# Nanobody variants against GL16382 from the obscura group

Target sequence: MEVNAFEVLASVPDDPDTGRFLGQSRYLKLEIPPNAEGCRRFLHGVAIKETLTGDVVMEDCVEMTTSTVLRYCGIVKVSRACILKFIYPKDFFVSKYNTTEHEK

Starting nanobody, numbered sequentially along the chain: QVQLQESGGGLVQPGGSLRLSCAASGSIFRIYAWGWYRQPPGKQREWVATIFLFGVIDYADSVKGRFAISRDNAKNTVYLQMNDLKPEDTAVYYCNAVTKTSNSWGQGTQVTVSS

Backbone model:
């Protein structure tokens, strides 16, 4: 069976948390390996945990490419070895919904 | 299944504005993400903007500050407000809706930006 870049989970795993995403905007775009056709792929979601092995747990995660199909994945664990690029939200994450949220 | 229908395309001068709409119908439980994509003449389809279930929005760099995605959940409709249009924005624009079990595309609406 082929190893996927990420695993869809039913709930947030109990793995220890390095704390990398605490106390800041955790919305991320991750580039993962391209599909079989060579199309670049990305995961968009809220990073909530980094495990001790460097894997990233995301929630509200959606998969997309530059030219095709979004897929809703929900909660995922992304293998660190498969994260090609972290794209941080400094320029693309300004939302009216987020300006009304004051809780951590 | 979910059916999508885009509208609002047309011919516009550089610097002008258009508002695209996309209405979903059919068996809709919940739309987890709405997307806008475009296919310029002779090029591959490219991502434009996404609005996620809880209102988080992401844009392609080429449209940031000029385009605004929004939605009306009660009407199962997503919008793309396109301002300060440029000739390079010329494309067929497609909407996309993602449910838990399906990924649906509209048939596209043409946007042409020309003097």

All structures and binding effects below were predicted by computation, not measured.

## 1. Positions 54 and 100

The first variant changed the binder's phenylalanine 54 to histidine (CDR2) and lysine 100 to glycine (CDR3). It ranked far higher than the start and became the running best. Phe54 had only grazed target Asp60, whereas His54 hydrogen-bonded to it and lay against target Val46. A polar ring plausibly suited this mix of acidic and hydrophobic neighbors. Lys100 had lacked a steady partner, and Gly100 brushed target Tyr72. The pose shifted, adding a hydrogen bond from framework Arg45 to target Thr68, so neither substitution could take sole credit.

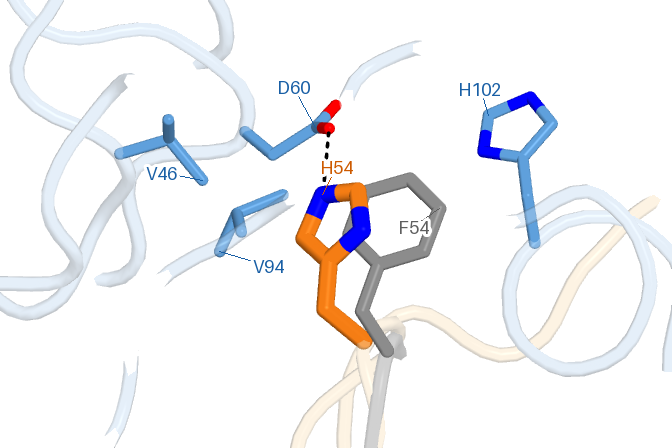
Phenylalanine 54 to histidine near target Val46 and Asp60, with the old binder laid onto the new pose (old side chain gray, new orange, target residues blue). In every panel, a dashed line is a polar contact in that particular model; only those that persist from model to model count as bonds in the text.

## 2. Positions 57 and 101

Isoleucine 57 to threonine (CDR2) and threonine 101 to arginine (CDR3) were predicted to be harmless but no help, and were not kept. Position 57 had no steady target contact either way, while Arg101 gained only a faint one with target Arg71. Both appeared peripheral, although the pose moved and binder Arg45 lost its hydrogen bond.

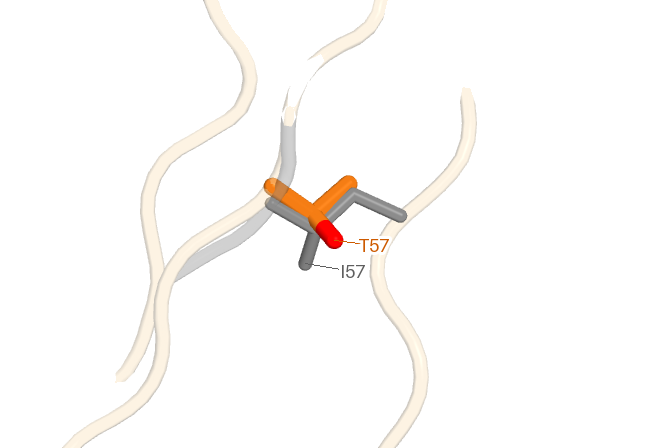
Isoleucine 57 to threonine, with no target residue close enough to draw.

## 3. Positions 32 and 52

With tyrosine 32 to lysine (CDR1) and phenylalanine 52 to tryptophan (CDR2), the variant ranked far lower. In the running best, Tyr32 rested on target Tyr72, and Phe52 sat among target Tyr27, His44, Val62 and Met64. Tryptophan may have crowded that largely hydrophobic patch, but the variant could not be placed reliably enough to tell.

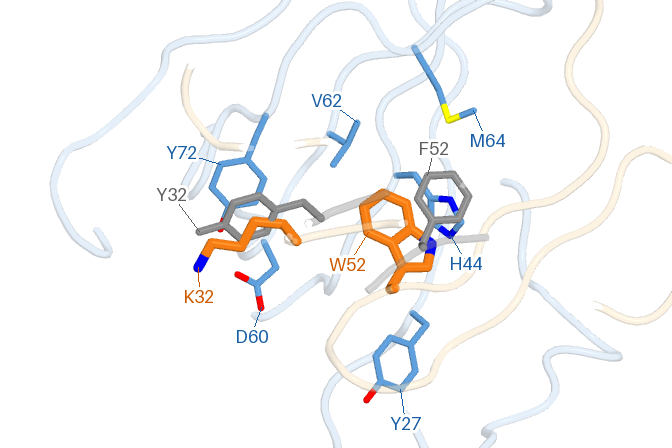
Phenylalanine 52 to tryptophan and tyrosine 32 to lysine, with target Tyr27, His44, Val62, Met64 and Tyr72.

## 4. Positions 52 and 55

Predicted affinity decreased sharply after phenylalanine 52 to leucine and glycine 55 to lysine, both in CDR2. Leu52 still met target His44 and Val62 but no longer Tyr27 or Met64, suggesting that it covered the patch less well than a flat ring. Lys55 lost glycine's light contact with target Phe92. In the shifted pose, binder Trp47 and Val56 also lost hydrophobic contacts.

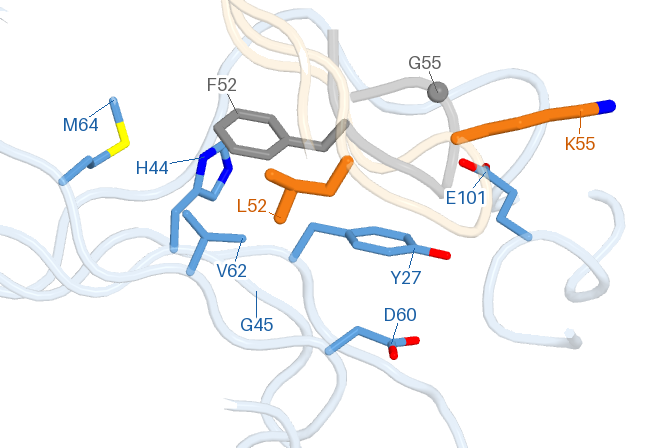
Phenylalanine 52 to leucine and glycine 55 to lysine, with target Tyr27, His44, Val62 and Met64.

## 5. Positions 32 and 52

Tyrosine 32 to serine, paired with phenylalanine 52 to aspartate, underperformed badly in silico. No trustworthy pose emerged. Both aromatic rings were gone, and burying a carboxylate beside target Val62 and Met64 would probably have been costly.

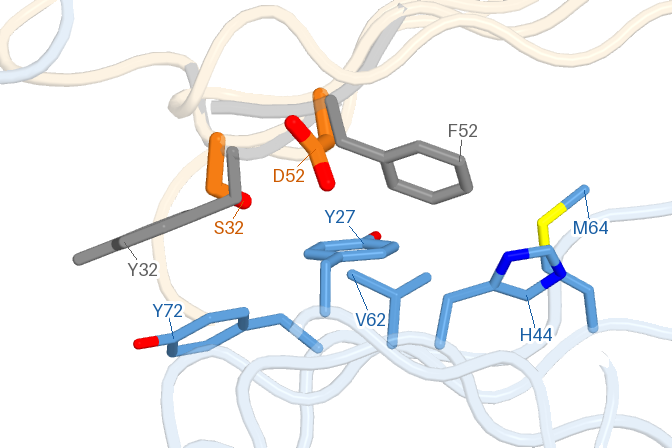
Phenylalanine 52 to aspartate and tyrosine 32 to serine, laid onto the earlier pose beside target Tyr27, His44, Val62, Met64 and Tyr72.

## 6. Positions 96 and 100

In CDR3, asparagine 96 to alanine and glycine 100 to glutamate left the ranking about the same and were not carried forward. Ala96 gave up a marginal contact with target Val69, while Glu100 leaned on target Tyr72. The binder shifted, gaining contacts with target Leu70 but losing hydrogen bonds to Thr66, Thr68 and Val69. These changes may have canceled out.

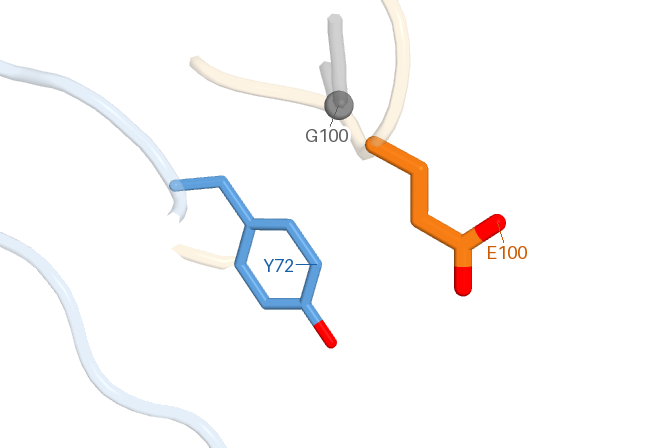
Glycine 100 to glutamate beside target Tyr72.

## 7. Positions 53 and 58

Leucine 53 to lysine and aspartate 58 to leucine, both in CDR2, made the nanobody much less likely to bind, by the model. Leu53 had lain against target Asp60, and Asp58 had formed a salt bridge with target Lys29. Leucine could not replace that charge pairing, a possible cause, though the new pose was too uncertain to interpret.

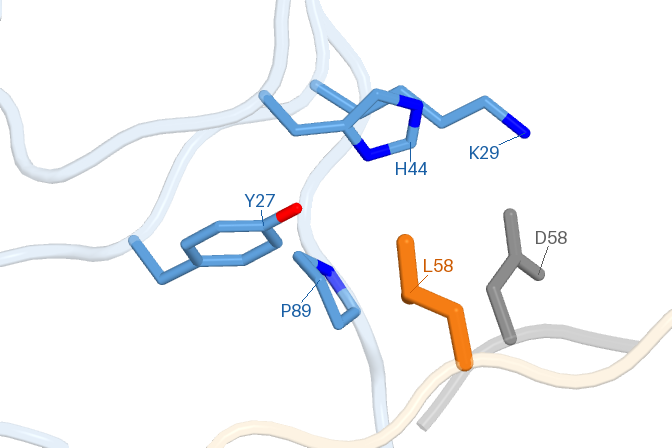
Aspartate 58 to leucine, with target Tyr27, Lys29, His44 and Pro89.

## 8. Positions 32 and 52

This variant combined tyrosine 32 to arginine with phenylalanine 52 to glycine and ranked far below the running best. It had no dependable placement on the target. Glycine left no side chain to cover target His44, Val62 and Met64, though replacing the ring beside target Tyr72 could also have contributed.

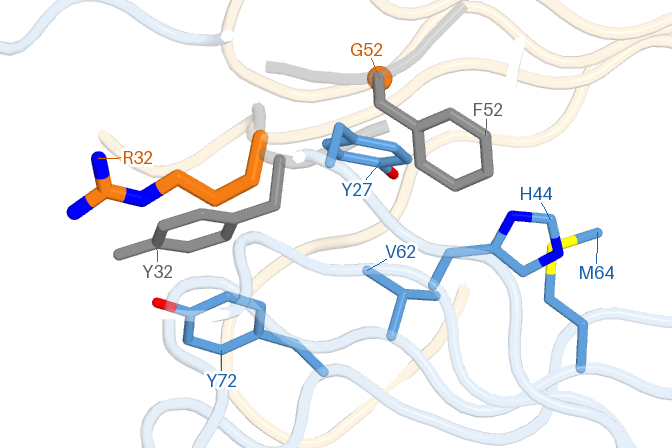
Phenylalanine 52 to glycine and tyrosine 32 to arginine, laid onto the earlier pose beside target Tyr27, His44, Val62, Met64 and Tyr72.

## 9. Positions 55 and 58

Glycine 55 to alanine and aspartate 58 to threonine were together predicted to be very harmful. Ala55 skimmed target Phe92 much as glycine had. Neutral Thr58 lost the salt bridge and only brushed target Lys29, His44 and Met64. The missing charge seemed the likelier cause, but the pose also moved, and the loop may have needed glycine's flexibility.

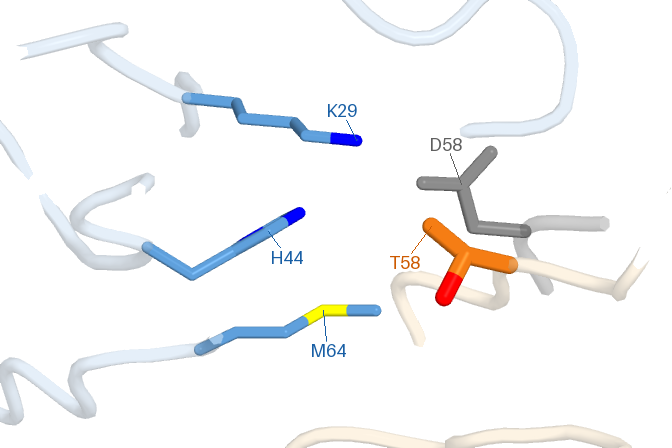
Aspartate 58 to threonine, with target Lys29, His44 and Met64.

## 10. Positions 58 and 98

Aspartate 58 to tryptophan and valine 98 to phenylalanine (CDR3) caused a large decrease in predicted affinity. Trp58 spread over target Leu28, Lys29 and Ile87 to Pro89 and hydrogen-bonded to His44, but the salt bridge was gone. Val98 had met target Val69 and Tyr72, whereas Phe98 reached Val62, Leu70, Arg71 and Tyr72. Broader contact apparently did not offset the lost charge pair or the altered pose.

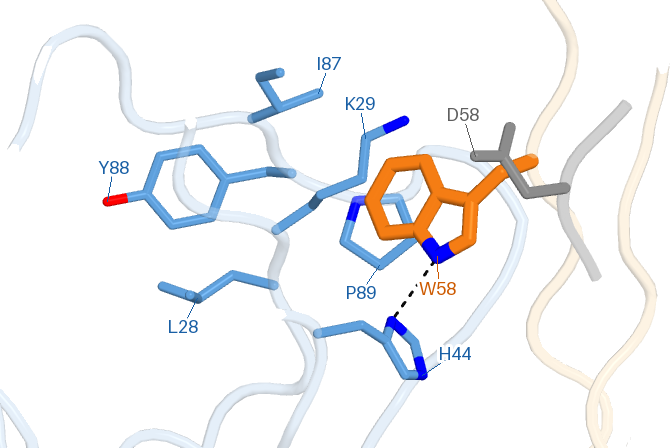
Aspartate 58 to tryptophan, with target Leu28, Lys29, His44, Ile87, Tyr88 and Pro89.

## 11. Positions 32 and 96

Tyrosine 32 to alanine with asparagine 96 to arginine outperformed the running best in silico and replaced it. Ala32 still touched target Tyr72, so that contact did not require a ring. Where Asn96 had grazed target Val69, the longer Arg96 hydrogen-bonded to the Thr68 backbone and lay along Leu70.

The pose shifted, letting binder Arg30 form a salt bridge with target Asp60 and bringing binder Ala33 and Val98 against target Leu70. These gains presumably outweighed the hydrogen bonds lost by framework Tyr37 and Arg45, though either substitution could have driven them.

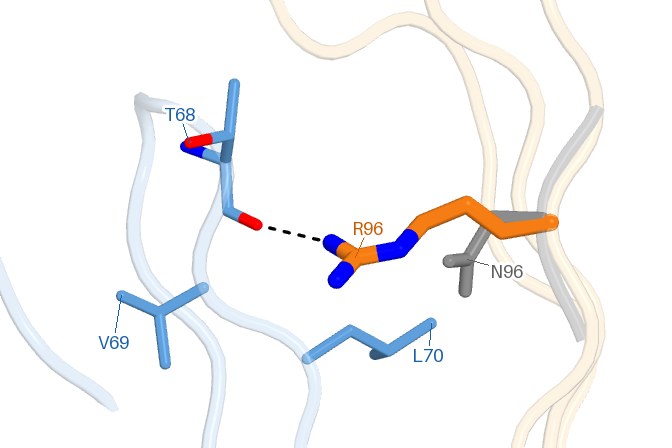
Asparagine 96 to arginine near target Thr68, Val69 and Leu70, with the old binder laid onto the new pose.

## 12. Positions 34 and 103

Tryptophan 34 to tyrosine (CDR1) and asparagine 103 to valine (CDR3) ranked far lower than the new running best. Valine's side chain could not reproduce Asn103's hydrogen bond to the target Leu70 backbone, and binder Arg96 switched from target Thr68 to Val69 as the pose moved. Neither residue at position 34 steadily touched the target, so any effect there was probably indirect.

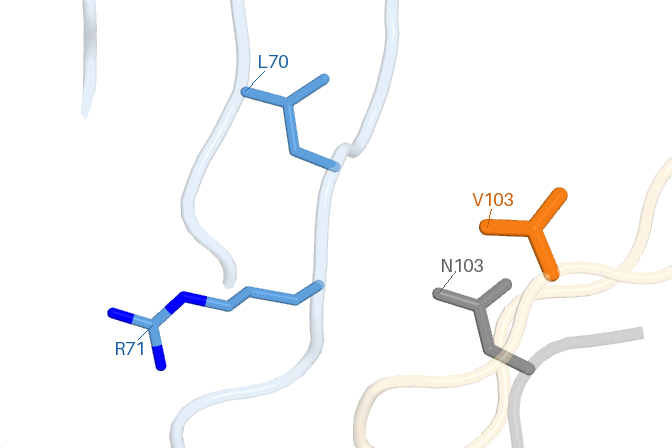
Asparagine 103 to valine, with target Leu70 and Arg71.

## 13. Positions 52 and 54

After phenylalanine 52 to asparagine and histidine 54 to tyrosine, binding was less likely, by the model. Asn52 hydrogen-bonded to target Tyr27 but left His44, Val62 and Met64. Tyr54 preserved histidine's contacts, including the hydrogen bond to target Asp60, and also reached Phe92. That pointed toward lost hydrophobic coverage at position 52, without proving it.

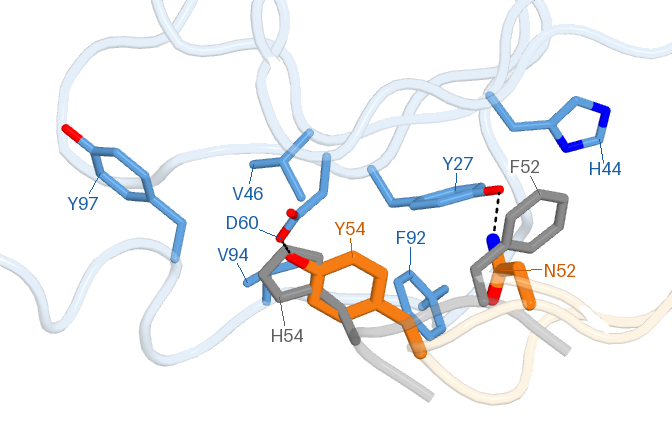
Histidine 54 to tyrosine and phenylalanine 52 to asparagine, with target Tyr27, His44, Val46, Asp60 and Phe92.

## 14. Positions 54 and 96

Histidine 54 to tyrosine, this time with arginine 96 to methionine, was predicted to be strongly harmful. Tyr54 again hydrogen-bonded to target Asp60 but traded target Tyr27 for Lys96. Binder Met96 rested on target Val69, losing both the Thr68 backbone bond and the Leu70 contact. Arginine's polar tip probably mattered in this pose, although Tyr54 was never tested alone.

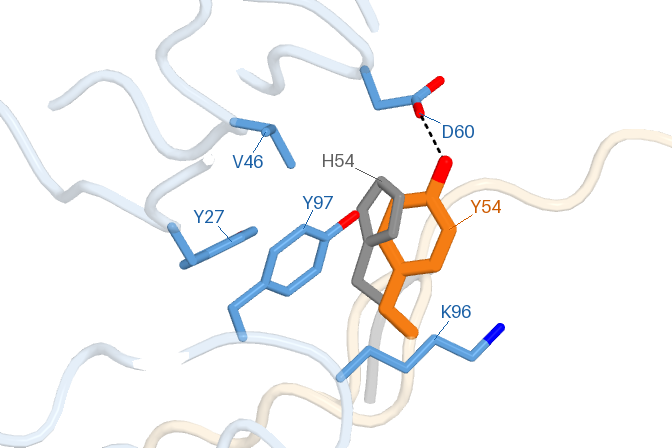
Histidine 54 to tyrosine, with target Tyr27, Val46, Asp60, Lys96 and Tyr97.

## 15. Positions 32 and 57

Predicted affinity was essentially unchanged by alanine 32 to serine and isoleucine 57 to valine, so the running best stayed. Ser32 maintained the contact with target Tyr72, and Val57 lost only a slight one with target Phe92. This tolerance hinted that Asp52, more than Ser32, had hurt variant 5, albeit in a different background.

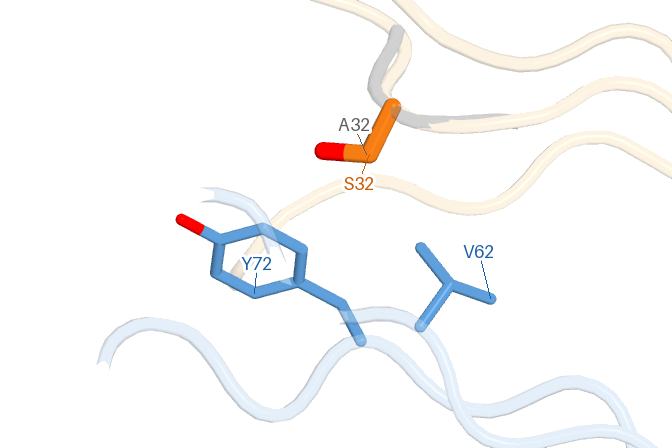
Alanine 32 to serine near target Val62 and Tyr72, with the old binder laid onto the new pose.

## 16. Positions 96 and 98

Arginine 96 to phenylalanine and valine 98 to tryptophan ranked much lower. The model could not settle on a convincing pose. Phenylalanine could not supply arginine's hydrogen bond to target Thr68, and tryptophan may have been too bulky where Val98 had fitted against target Leu70, Arg71 and Tyr72.

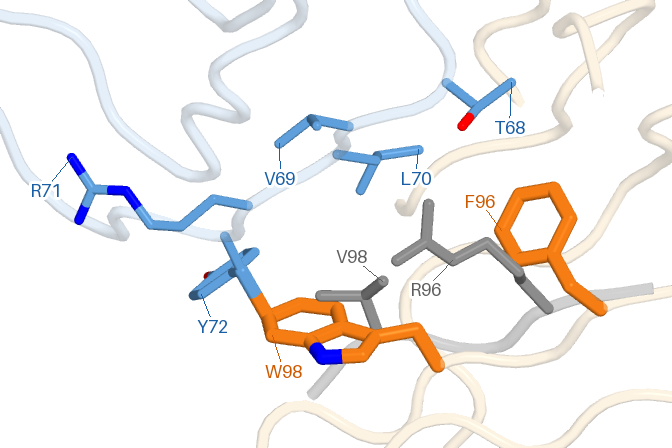
Valine 98 to tryptophan and arginine 96 to phenylalanine, with target Thr68 through Tyr72.

## 17. Positions 100 and 103

The variant carrying glycine 100 to phenylalanine and asparagine 103 to phenylalanine underperformed in silico. Phe100 made fuller contact with target Tyr72, but Phe103 lost the hydrogen bond to the target Leu70 backbone and found no other partner. The salt bridge between binder Arg30 and target Asp60 also disappeared. Extra aromatic contact seemingly did not repay these polar losses.

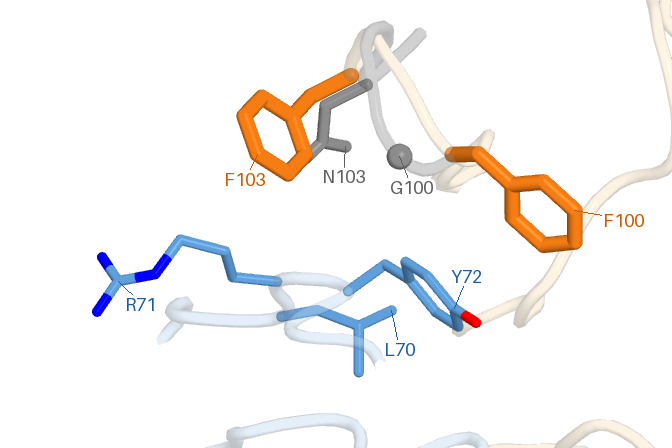
Asparagine 103 to phenylalanine and glycine 100 to phenylalanine, with target Leu70, Arg71 and Tyr72.

## What the predictions favored

Variant 11 was the overall best, carrying Ala32, His54, Arg96 and Gly100. It ranked far above the start, and its predicted interface was moderately confident.

Final sequence: QVQLQESGGGLVQPGGSLRLSCAASGSIFRIAAWGWYRQPPGKQREWVATIFLHGVIDYADSVKGRFAISRDNAKNTVYLQMNDLKPEDTAVYYCRAVTGTSNSWGQGTQVTVSS

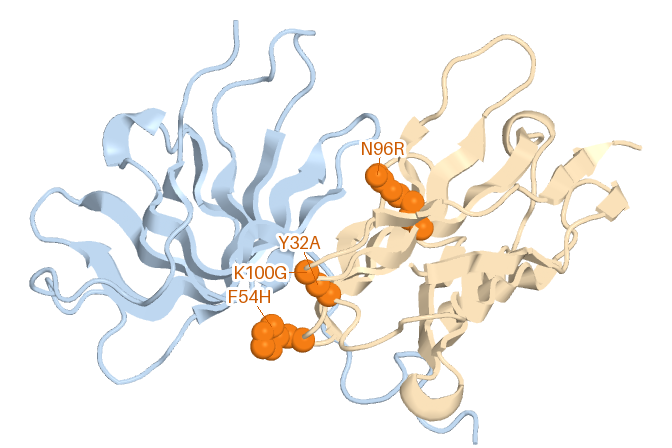
The final complex, with the target pale blue, the binder pale orange and side chains that differ from the start as orange spheres.

Because substitutions came in pairs, preferences at single positions remained inferences. In CDR2, the predictions favored Phe52 over target His44, Val62 and Met64, with polar partners nearby: acidic Asp58 for target Lys29, and His54 for target Asp60, which also paired with CDR1 Arg30. Every variant replacing Phe52, Gly55 or Asp58 ranked lower.

Along target Thr68 to Tyr72, they favored backbone hydrogen bonds from a long Arg96 and from Asn103, with a compact hydrophobic Val98. A small residue sufficed at binder position 32, and positions 57, 100 and 101 appeared more tolerant. The changes to avoid were large aromatics at position 98 and nonpolar replacements for Asp58, Arg96 or Asn103, even when these offered more contact.